Target, a HigB family toxin of a type II toxin-antitoxin system from Truepera: MNVVAPRTLRAFWEKHPHAETPLRDWLKLMQGSSFTNFSKLREVFPSADYVAAQELSIFNIGGNKYRLVTFIRYTSQTVFIKRVMTHAEYTRWNAQRRP

Starting antibody Fv: VH: QVQLQQPGAELVKPGASVKLSCKASGYTFTYYTINWVKQRPGQGLEWIGNITPEFGRINYNERFKSKATLTVDTSSSTAYMQLSSLTSDDSAVYYCARTSEDVEGIDYWGQGTLVTVSA VL: EIVMTQAAPSVPVTPGESVSISCRSSKSLLSSNGNNYLYWFLQRPGQSPQLLIYRASNRFSGVPDRFSGSGSGTAFTLRISRVEAEDVGVYYCLQDLELPYTFGAGTKLELK

Predicted structure:
Amino acid sequence: MNVVAPRTLRAFWEKHPHAETPLRDWLKLMQGSSFTNFSKLREVFPSADYVAAQELSIFNIGGNKYRLVTFIRYTSQTVFIKRVMTHAEYTRWNAQRRP
Amino acid sequence: QVQLQQPGAELVKPGASVKLSCKASGYTFTYYTINWVKQRPGQGLEWIGNITPEFGRINYNERFKSKATLTVDTSSSTAYMQLSSLTSDDSAVYYCARTSEDVEGIDYWGQGTLVTVSA
Amino acid sequence: EIVMTQAAPSVPVTPGESVSISCRSSKSLLSSNGNNYLYWFLQRPGQSPQLLIYRASNRFSGVPDRFSGSGSGTAFTLRISRVEAEDVGVYYCLQDLELPYTFGAGTKLELK
């Protein structure tokens, strides 16, 4: 799949150096795959979560340390990276996002 | 400033091949998808395919799968499209264009390369 | 593959007037996230295309506010208020919801 990774990936692992290797591993695996839907994606990423209302796919990175929020357009085989956060940042972001 | 630099013109003979370049600057080349688009004189736009530079993941429009080959050179931040077995139908302007997360689609275009196939 | 139709090949306009350009798709471009993956480009004479409107209704950076996009699903409209001479060119719609990406045939805006 084509992964569009904003410049903020580099900025994130510059602040969180232990995130670089697991994020690069995620990129290689995602780019080497051609998922047709979320069910197929979960076969490779079993801990991934899906937020149907926003079409967000959320990955655990580095075990439980980091969260990667993406938008995946399966029909164009494109993945957009929306946010990368620590687990604590994600918990706050996710609570504020929900009504 | 995002820029995609393309040579202005290529004159080629029928049956030959040509390799068109698209040099990127002003952003991180390996993180963005490059699209290629054909425009025949006085006609509309036709999507050829795209490539993601870091791992060379490629999608082709089926109409161009036997005509075009997409590659990248990450060390020079340059995308390439090779057109093979050229005919007069391949005479067109060829654009490269970037897909970005900001618009979730194509945002910036190169200036285009005019390919003229002439005996 | 999704067919994009711009029914008018050209639209004549007097400077200062407003104009609308239509685009239709053979399949809904509305995603479940509420976005329509429909894009408007302007190609001025002798130039490459430039992005005007992304995801049906959002103006791209640097685009004057006299350009606006509307519509959803299969029917979309680009509106240009108070047309200026620099607005002359060919307007293309593009869908990038699914591969292959497809363009409309274009609508040429011409001064009367």

The site includes the target's N-terminal segment (M1 to R10), the stretches L27 to S34 and A52 to E55, and the strands and loop from F71 to K82. Binder residues carry HC (heavy chain) or LC (light chain), numbered sequentially along each chain. Unlabelled residues are the target's.

All structures and outcomes here are computed predictions, untested by experiment. Each step mutates the incumbent, the best design so far, and is compared with it.

## Step 1: HC 55

HC F55 rests against L27, K28 and Q31. Does F to H at position 55 give the target a stronger partner?

Prediction: No, an equivalent one, so the incumbent stays. Histidine hydrogen-bonds to Q31 but leaves L27 and K28, apparently an even trade.

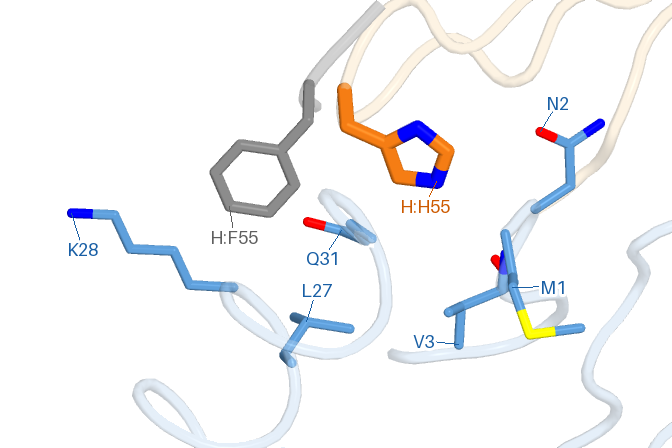
HC F55H near L27, K28 and Q31, with the old side chain gray, the new one orange and target residues blue. These views use one predicted model apiece and draw its polar contacts as dashes; the discussion ignores those that don't recur across predictions.

## Step 2: HC 50 and 104

HC N50 hydrogen-bonds to N2. HC E104 touches F71 and F80, makes a backbone hydrogen bond with R73 and salt-bridges K82. Does binding rise after N to R at position 50 and E to Q at 104?

Prediction: No, it falls sharply. The model cannot place this variant reliably. Crowding near N2 or the missing negative charge could be responsible.

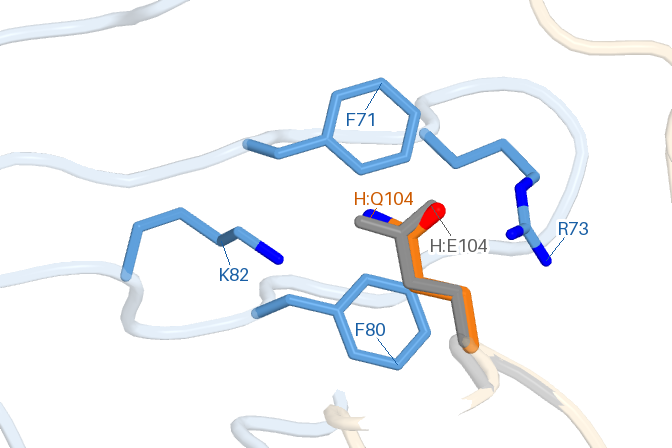
HC E104Q, overlaid on the incumbent's pose, with F71, R73, F80 and K82.

## Step 3: HC 33

HC T33 only grazes N2 and V4. Does T to V at position 33 reduce binding?

Prediction: No, it increases it, and this becomes the incumbent. Valine packs against N2, while HC Y31 gains a hydrogen bond to R10. Replacing a hydroxyl with a methyl probably suits this spot beside the nonpolar V4.

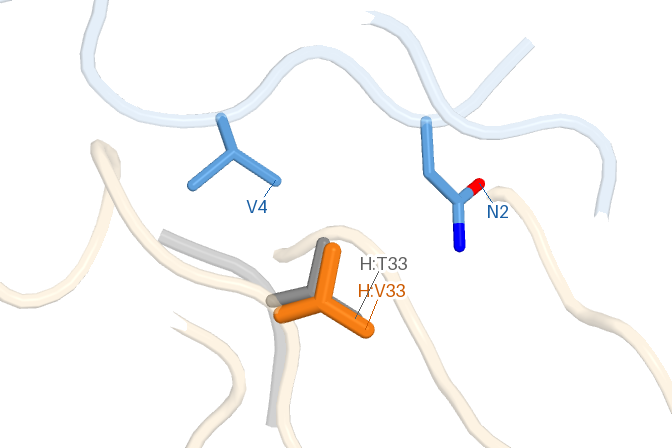
HC T33V with N2 and V4.

## Step 4: HC 32 and LC 99

HC Y32 hydrogen-bonds to R7. LC L99 touches S76 and bonds to T75, backbone to backbone. Is the binder improved by Y to V at HC position 32 and L to M at LC position 99?

Prediction: It appears not; binding worsens. Methionine keeps leucine's contacts and adds Q77, and HC E54 gains a salt bridge to R10. Valine makes no lasting contact, making it the likelier, though unproven, cause.

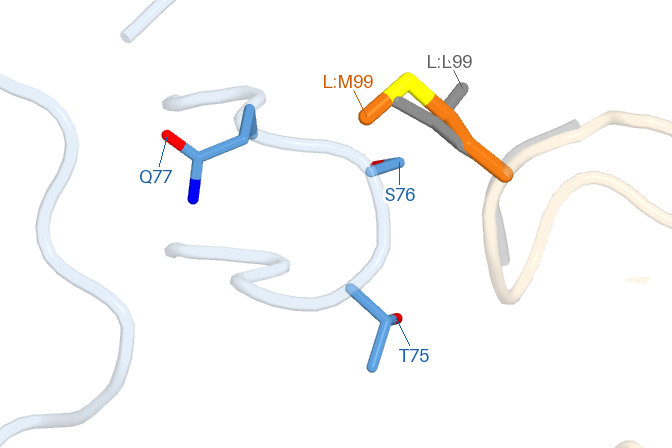
LC L99M with T75, S76 and Q77.

## Step 5: HC 31 and 55

HC Y31 bonds to A5 through the backbone, lies against P6 and R7, and hydrogen-bonds to R10. HC F55 touches K28 and Q31. Do Y to P at position 31 and F to W at 55 make a stronger partner?

Prediction: No, a weaker one. Proline retains only the A5 bond, and tryptophan trades K28 for L27. The contacts lost by proline may matter, but neither mutation is tested alone.

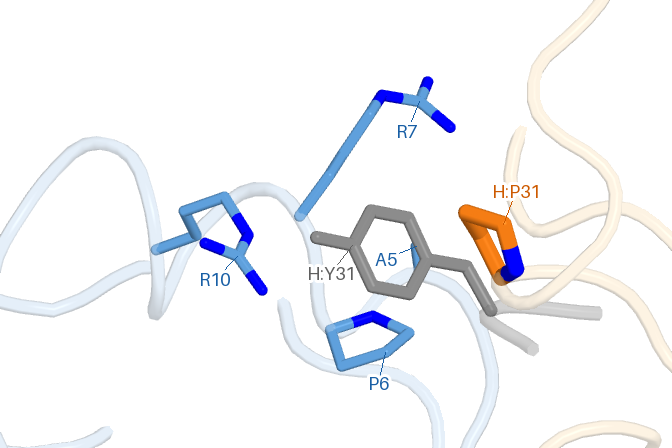
HC Y31P with A5, P6, R7 and R10.

## Step 6: HC 33

HC V33 sits against N2. Does binding rise after V to A at position 33?

Prediction: No, it drops steeply, and no dependable pose emerges. Alanine is probably too small to fill the space that threonine and valine occupy.

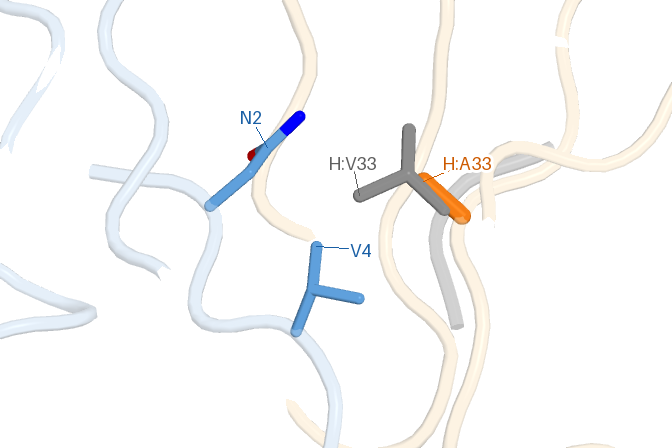
HC V33A with N2 and V4.

## Step 7: LC 33

LC N33 touches Q54 and E55, hydrogen-bonding to the latter. Does N to Y at position 33 reduce binding?

Prediction: Yes, it reduces it. Tyrosine touches both residues but loses the hydrogen bond, suggesting that a short donor suits E55 better than a ring.

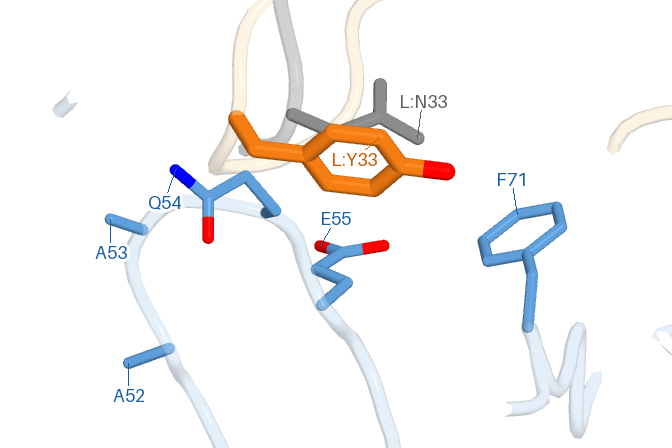
LC N33Y with Q54, E55 and F71.

## Step 8: HC 31

HC Y31 contacts A5, P6, R7 and R10. Is the binder improved by Y to D at position 31?

Prediction: It appears so, by a wide margin, making this the incumbent. Aspartate keeps the A5 bond and the packing, adds a hydrogen bond to R7's backbone and salt-bridges R10. A short acid seems well matched to this arginine-bearing helix.

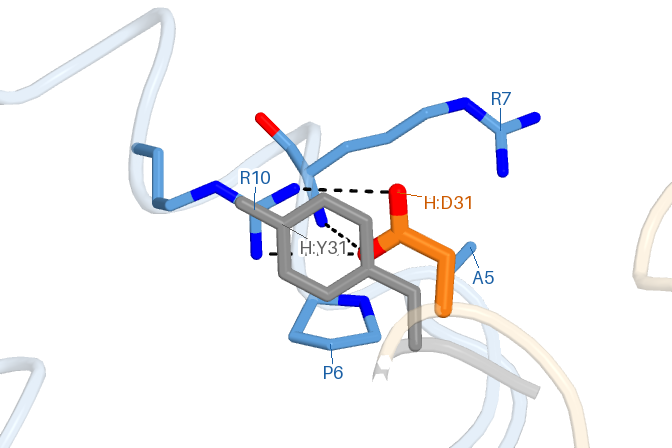
HC Y31D with A5, P6, R7 and R10.

## Step 9: HC 101

HC E101 touches A5 and F80 and salt-bridges K82. Does E to I at position 101 make a stronger partner?

Prediction: No, an equivalent one, and it is not kept. Isoleucine preserves the packing without the salt bridge. HC D31 gains contact with A5 and a salt bridge to R7, which may compensate.

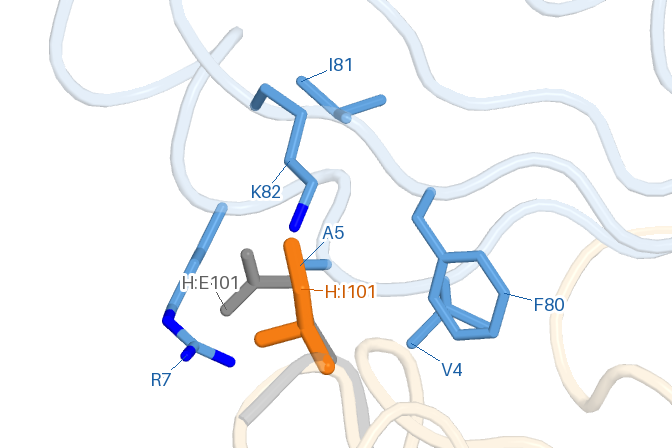
HC E101I with A5, F80 and K82.

## Step 10: HC 33 and LC 37

HC V33 meets N2, and LC Y37 lies against F71 and R73. Does binding rise after V to F at HC position 33 and Y to P at LC position 37?

Prediction: No, it falls a long way. Phenylalanine reaches N2, V3, V4 and T78, but proline scarcely meets R73. HC N50, F55 and T99 lose contacts, while HC R57 and LC S32 gain hydrogen bonds. Either crowding or the missing tyrosine ring could explain the fall.

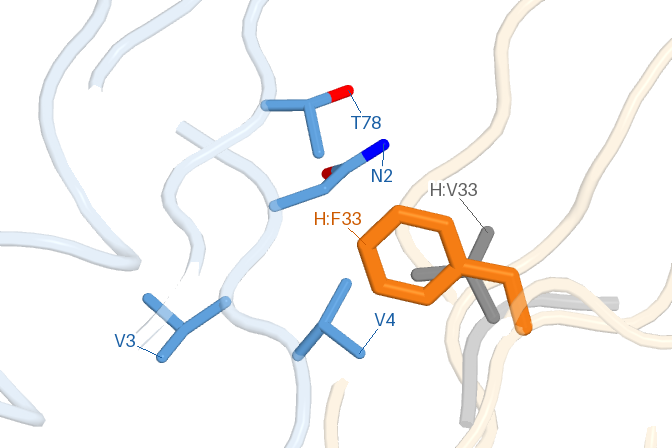
HC V33F with N2, V3, V4 and T78.

## Step 11: LC 31

LC S31 hydrogen-bonds to E55. Does S to G at position 31 reduce binding?

Prediction: No, binding holds, and the incumbent stays. Glycine hardly reaches E55, but LC S32 adds a backbone hydrogen bond to it, perhaps covering the loss.

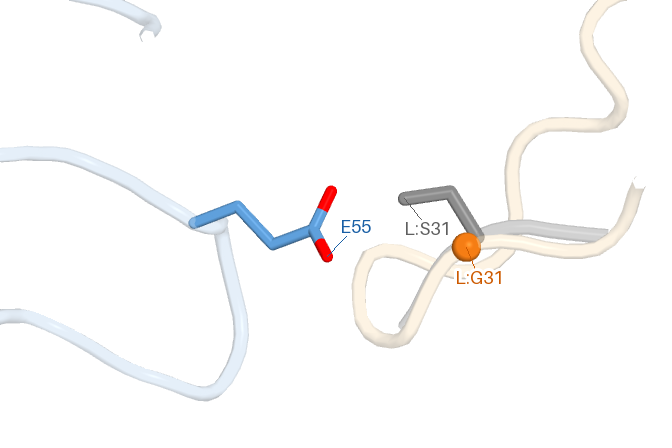
LC S31G with E55.

## Step 12: HC 99

HC T99 rests on F80. Is the binder improved by T to V at position 99?

Prediction: It appears not; binding worsens. Valine still touches F80, so the contacts offer no explanation.

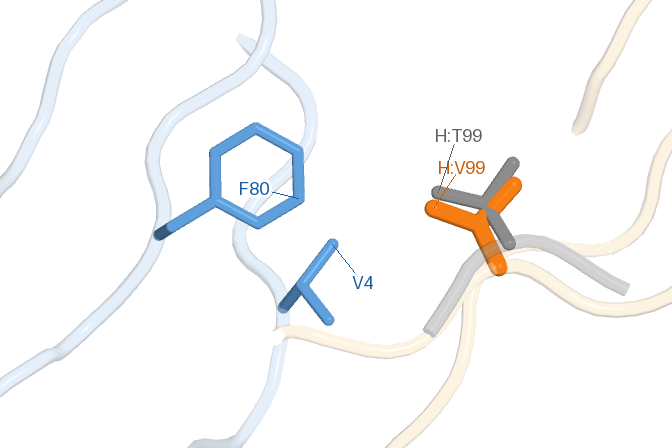
HC T99V with V4 and F80.

## Step 13: HC 31

HC D31 touches P6, hydrogen-bonds to the A5 and R7 backbones, and salt-bridges R10. Does D to F at position 31 make a stronger partner?

Prediction: No, a much weaker one. Phenylalanine keeps the A5 bond and spreads over A5, P6, R7, R10 and W13. That broader packing apparently cannot replace the salt bridge and the R7 hydrogen bond.

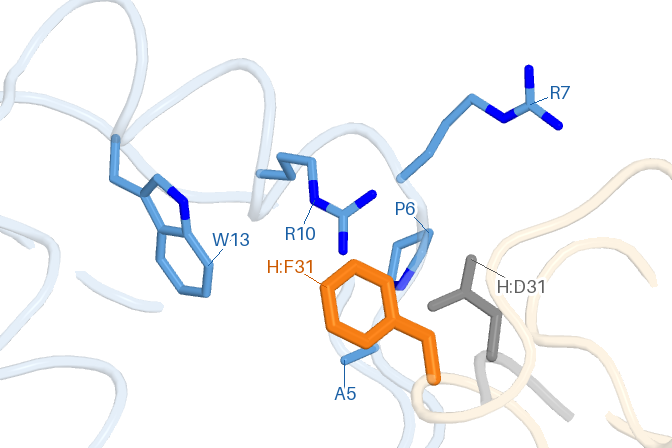
HC D31F with A5, P6, R7, R10 and W13.

## Step 14: HC 30 and 57

HC T30 brushes P6 and R10. HC R57 touches M1 and hydrogen-bonds to S34 and Q77. Does binding rise after T to V at position 30 and R to W at 57?

Prediction: Yes, it rises, and both mutations join the incumbent. Valine remains peripheral, while tryptophan covers M1, N2 and G32 to S34. HC V33 now reaches V4, and HC T52 bonds to V3's backbone. The broad ring plausibly helps, though its share is not isolated.

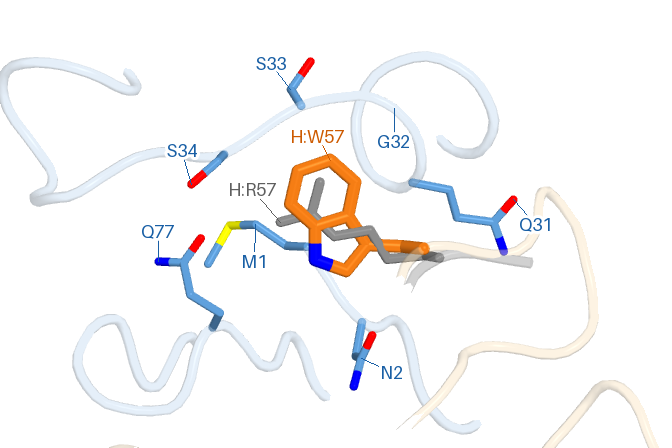
HC R57W with M1, N2, G32, S33, S34 and Q77.

## Step 15: HC 31

HC D31 engages A5, P6, R7 and R10. Does D to S at position 31 reduce binding?

Prediction: Yes, greatly. Serine contacts only A5, and HC N50 loses its bond to N2, although HC Y32, F55 and W57 gain contacts. Being small and polar seems insufficient without the charge.

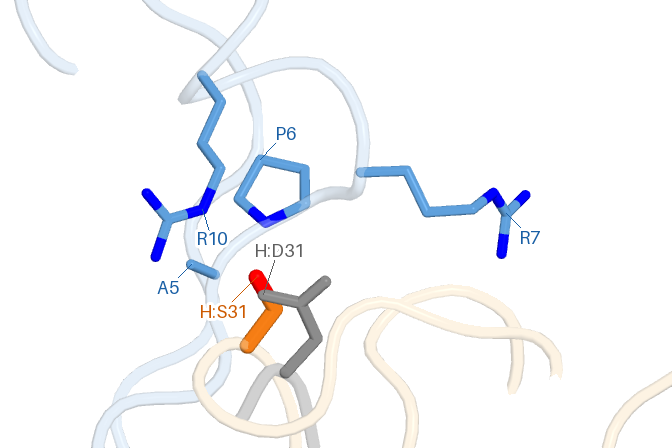
HC D31S with A5, P6, R7 and R10.

## Step 16: HC 52 and 57

HC T52 hydrogen-bonds to N2 and V3's backbone. HC W57 covers M1, N2 and G32 to S34. Is the binder improved by T to L at position 52 and W to R at 57?

Prediction: It appears not; binding worsens considerably. Leucine touches N2 and V3 without hydrogen bonds, and arginine exchanges the ring's packing for hydrogen bonds to N2, G32 and S33. HC V33, N50 and F55 also lose contacts. Both mutations may contribute by disturbing the fit around N2.

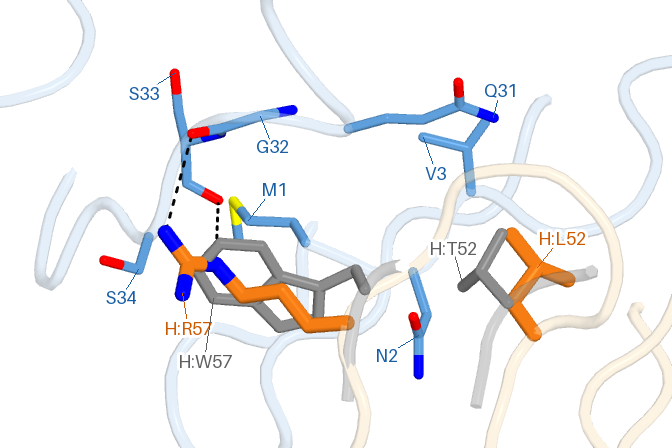
HC T52L and W57R with M1, N2, V3, G32, S33 and S34.

## Step 17: LC 37

LC Y37 lies against F71 and R73. Does Y to Q at position 37 make a stronger partner?

Prediction: No, a far weaker one. Glutamine hydrogen-bonds to R73 but leaves F71, which LC N33 now touches. HC V33, T52 and T99 lose contacts too, suggesting that the ring helps seat both chains.

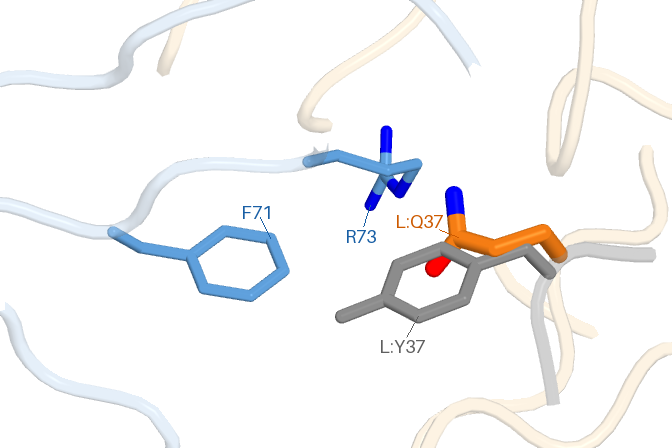
LC Y37Q with F71 and R73.

## What this target wants

The best design comes from step 14 and carries HC T30V, Y31D, T33V and R57W. It is predicted to bind far better than the starting design, with a confidently modelled interface.

Final sequence: VH: QVQLQQPGAELVKPGASVKLSCKASGYTFVDYVINWVKQRPGQGLEWIGNITPEFGWINYNERFKSKATLTVDTSSSTAYMQLSSLTSDDSAVYYCARTSEDVEGIDYWGQGTLVTVSA VL: EIVMTQAAPSVPVTPGESVSISCRSSKSLLSSNGNNYLYWFLQRPGQSPQLLIYRASNRFSGVPDRFSGSGSGTAFTLRISRVEAEDVGVYYCLQDLELPYTFGAGTKLELK

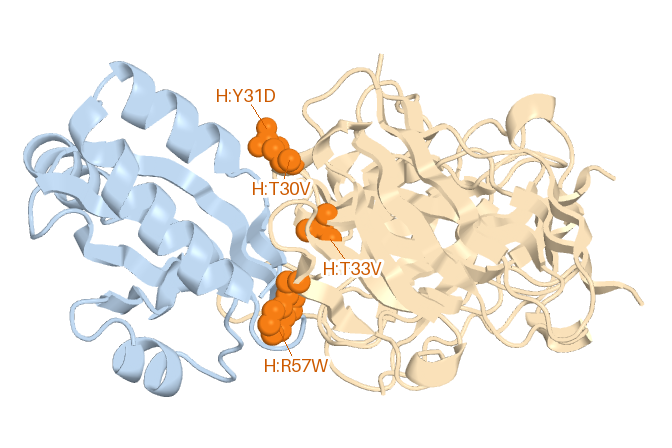
The final complex, with the target pale blue, the binder pale orange and side chains that differ from the start as orange spheres.

Above all, the predictions favor aspartate at HC 31, facing R7 and R10. Around N2 to V4, they favor valine at HC 33 and, less certainly, small hydrogen-bonding residues at HC 50 and 52 and tryptophan at HC 57. They also favor tyrosine at LC 37 against F71 and R73, asparagine at LC 33 beside E55, and threonine at HC 99 by F80. HC E104 is worth keeping beside K82, though it is never changed alone. HC 55, HC 101 and LC 31 each tolerate the single mutation tried.

The predictions argue against uncharged residues at HC 31, shrinking HC 33, removing the ring at LC 37, and assuming that more contacts mean tighter binding.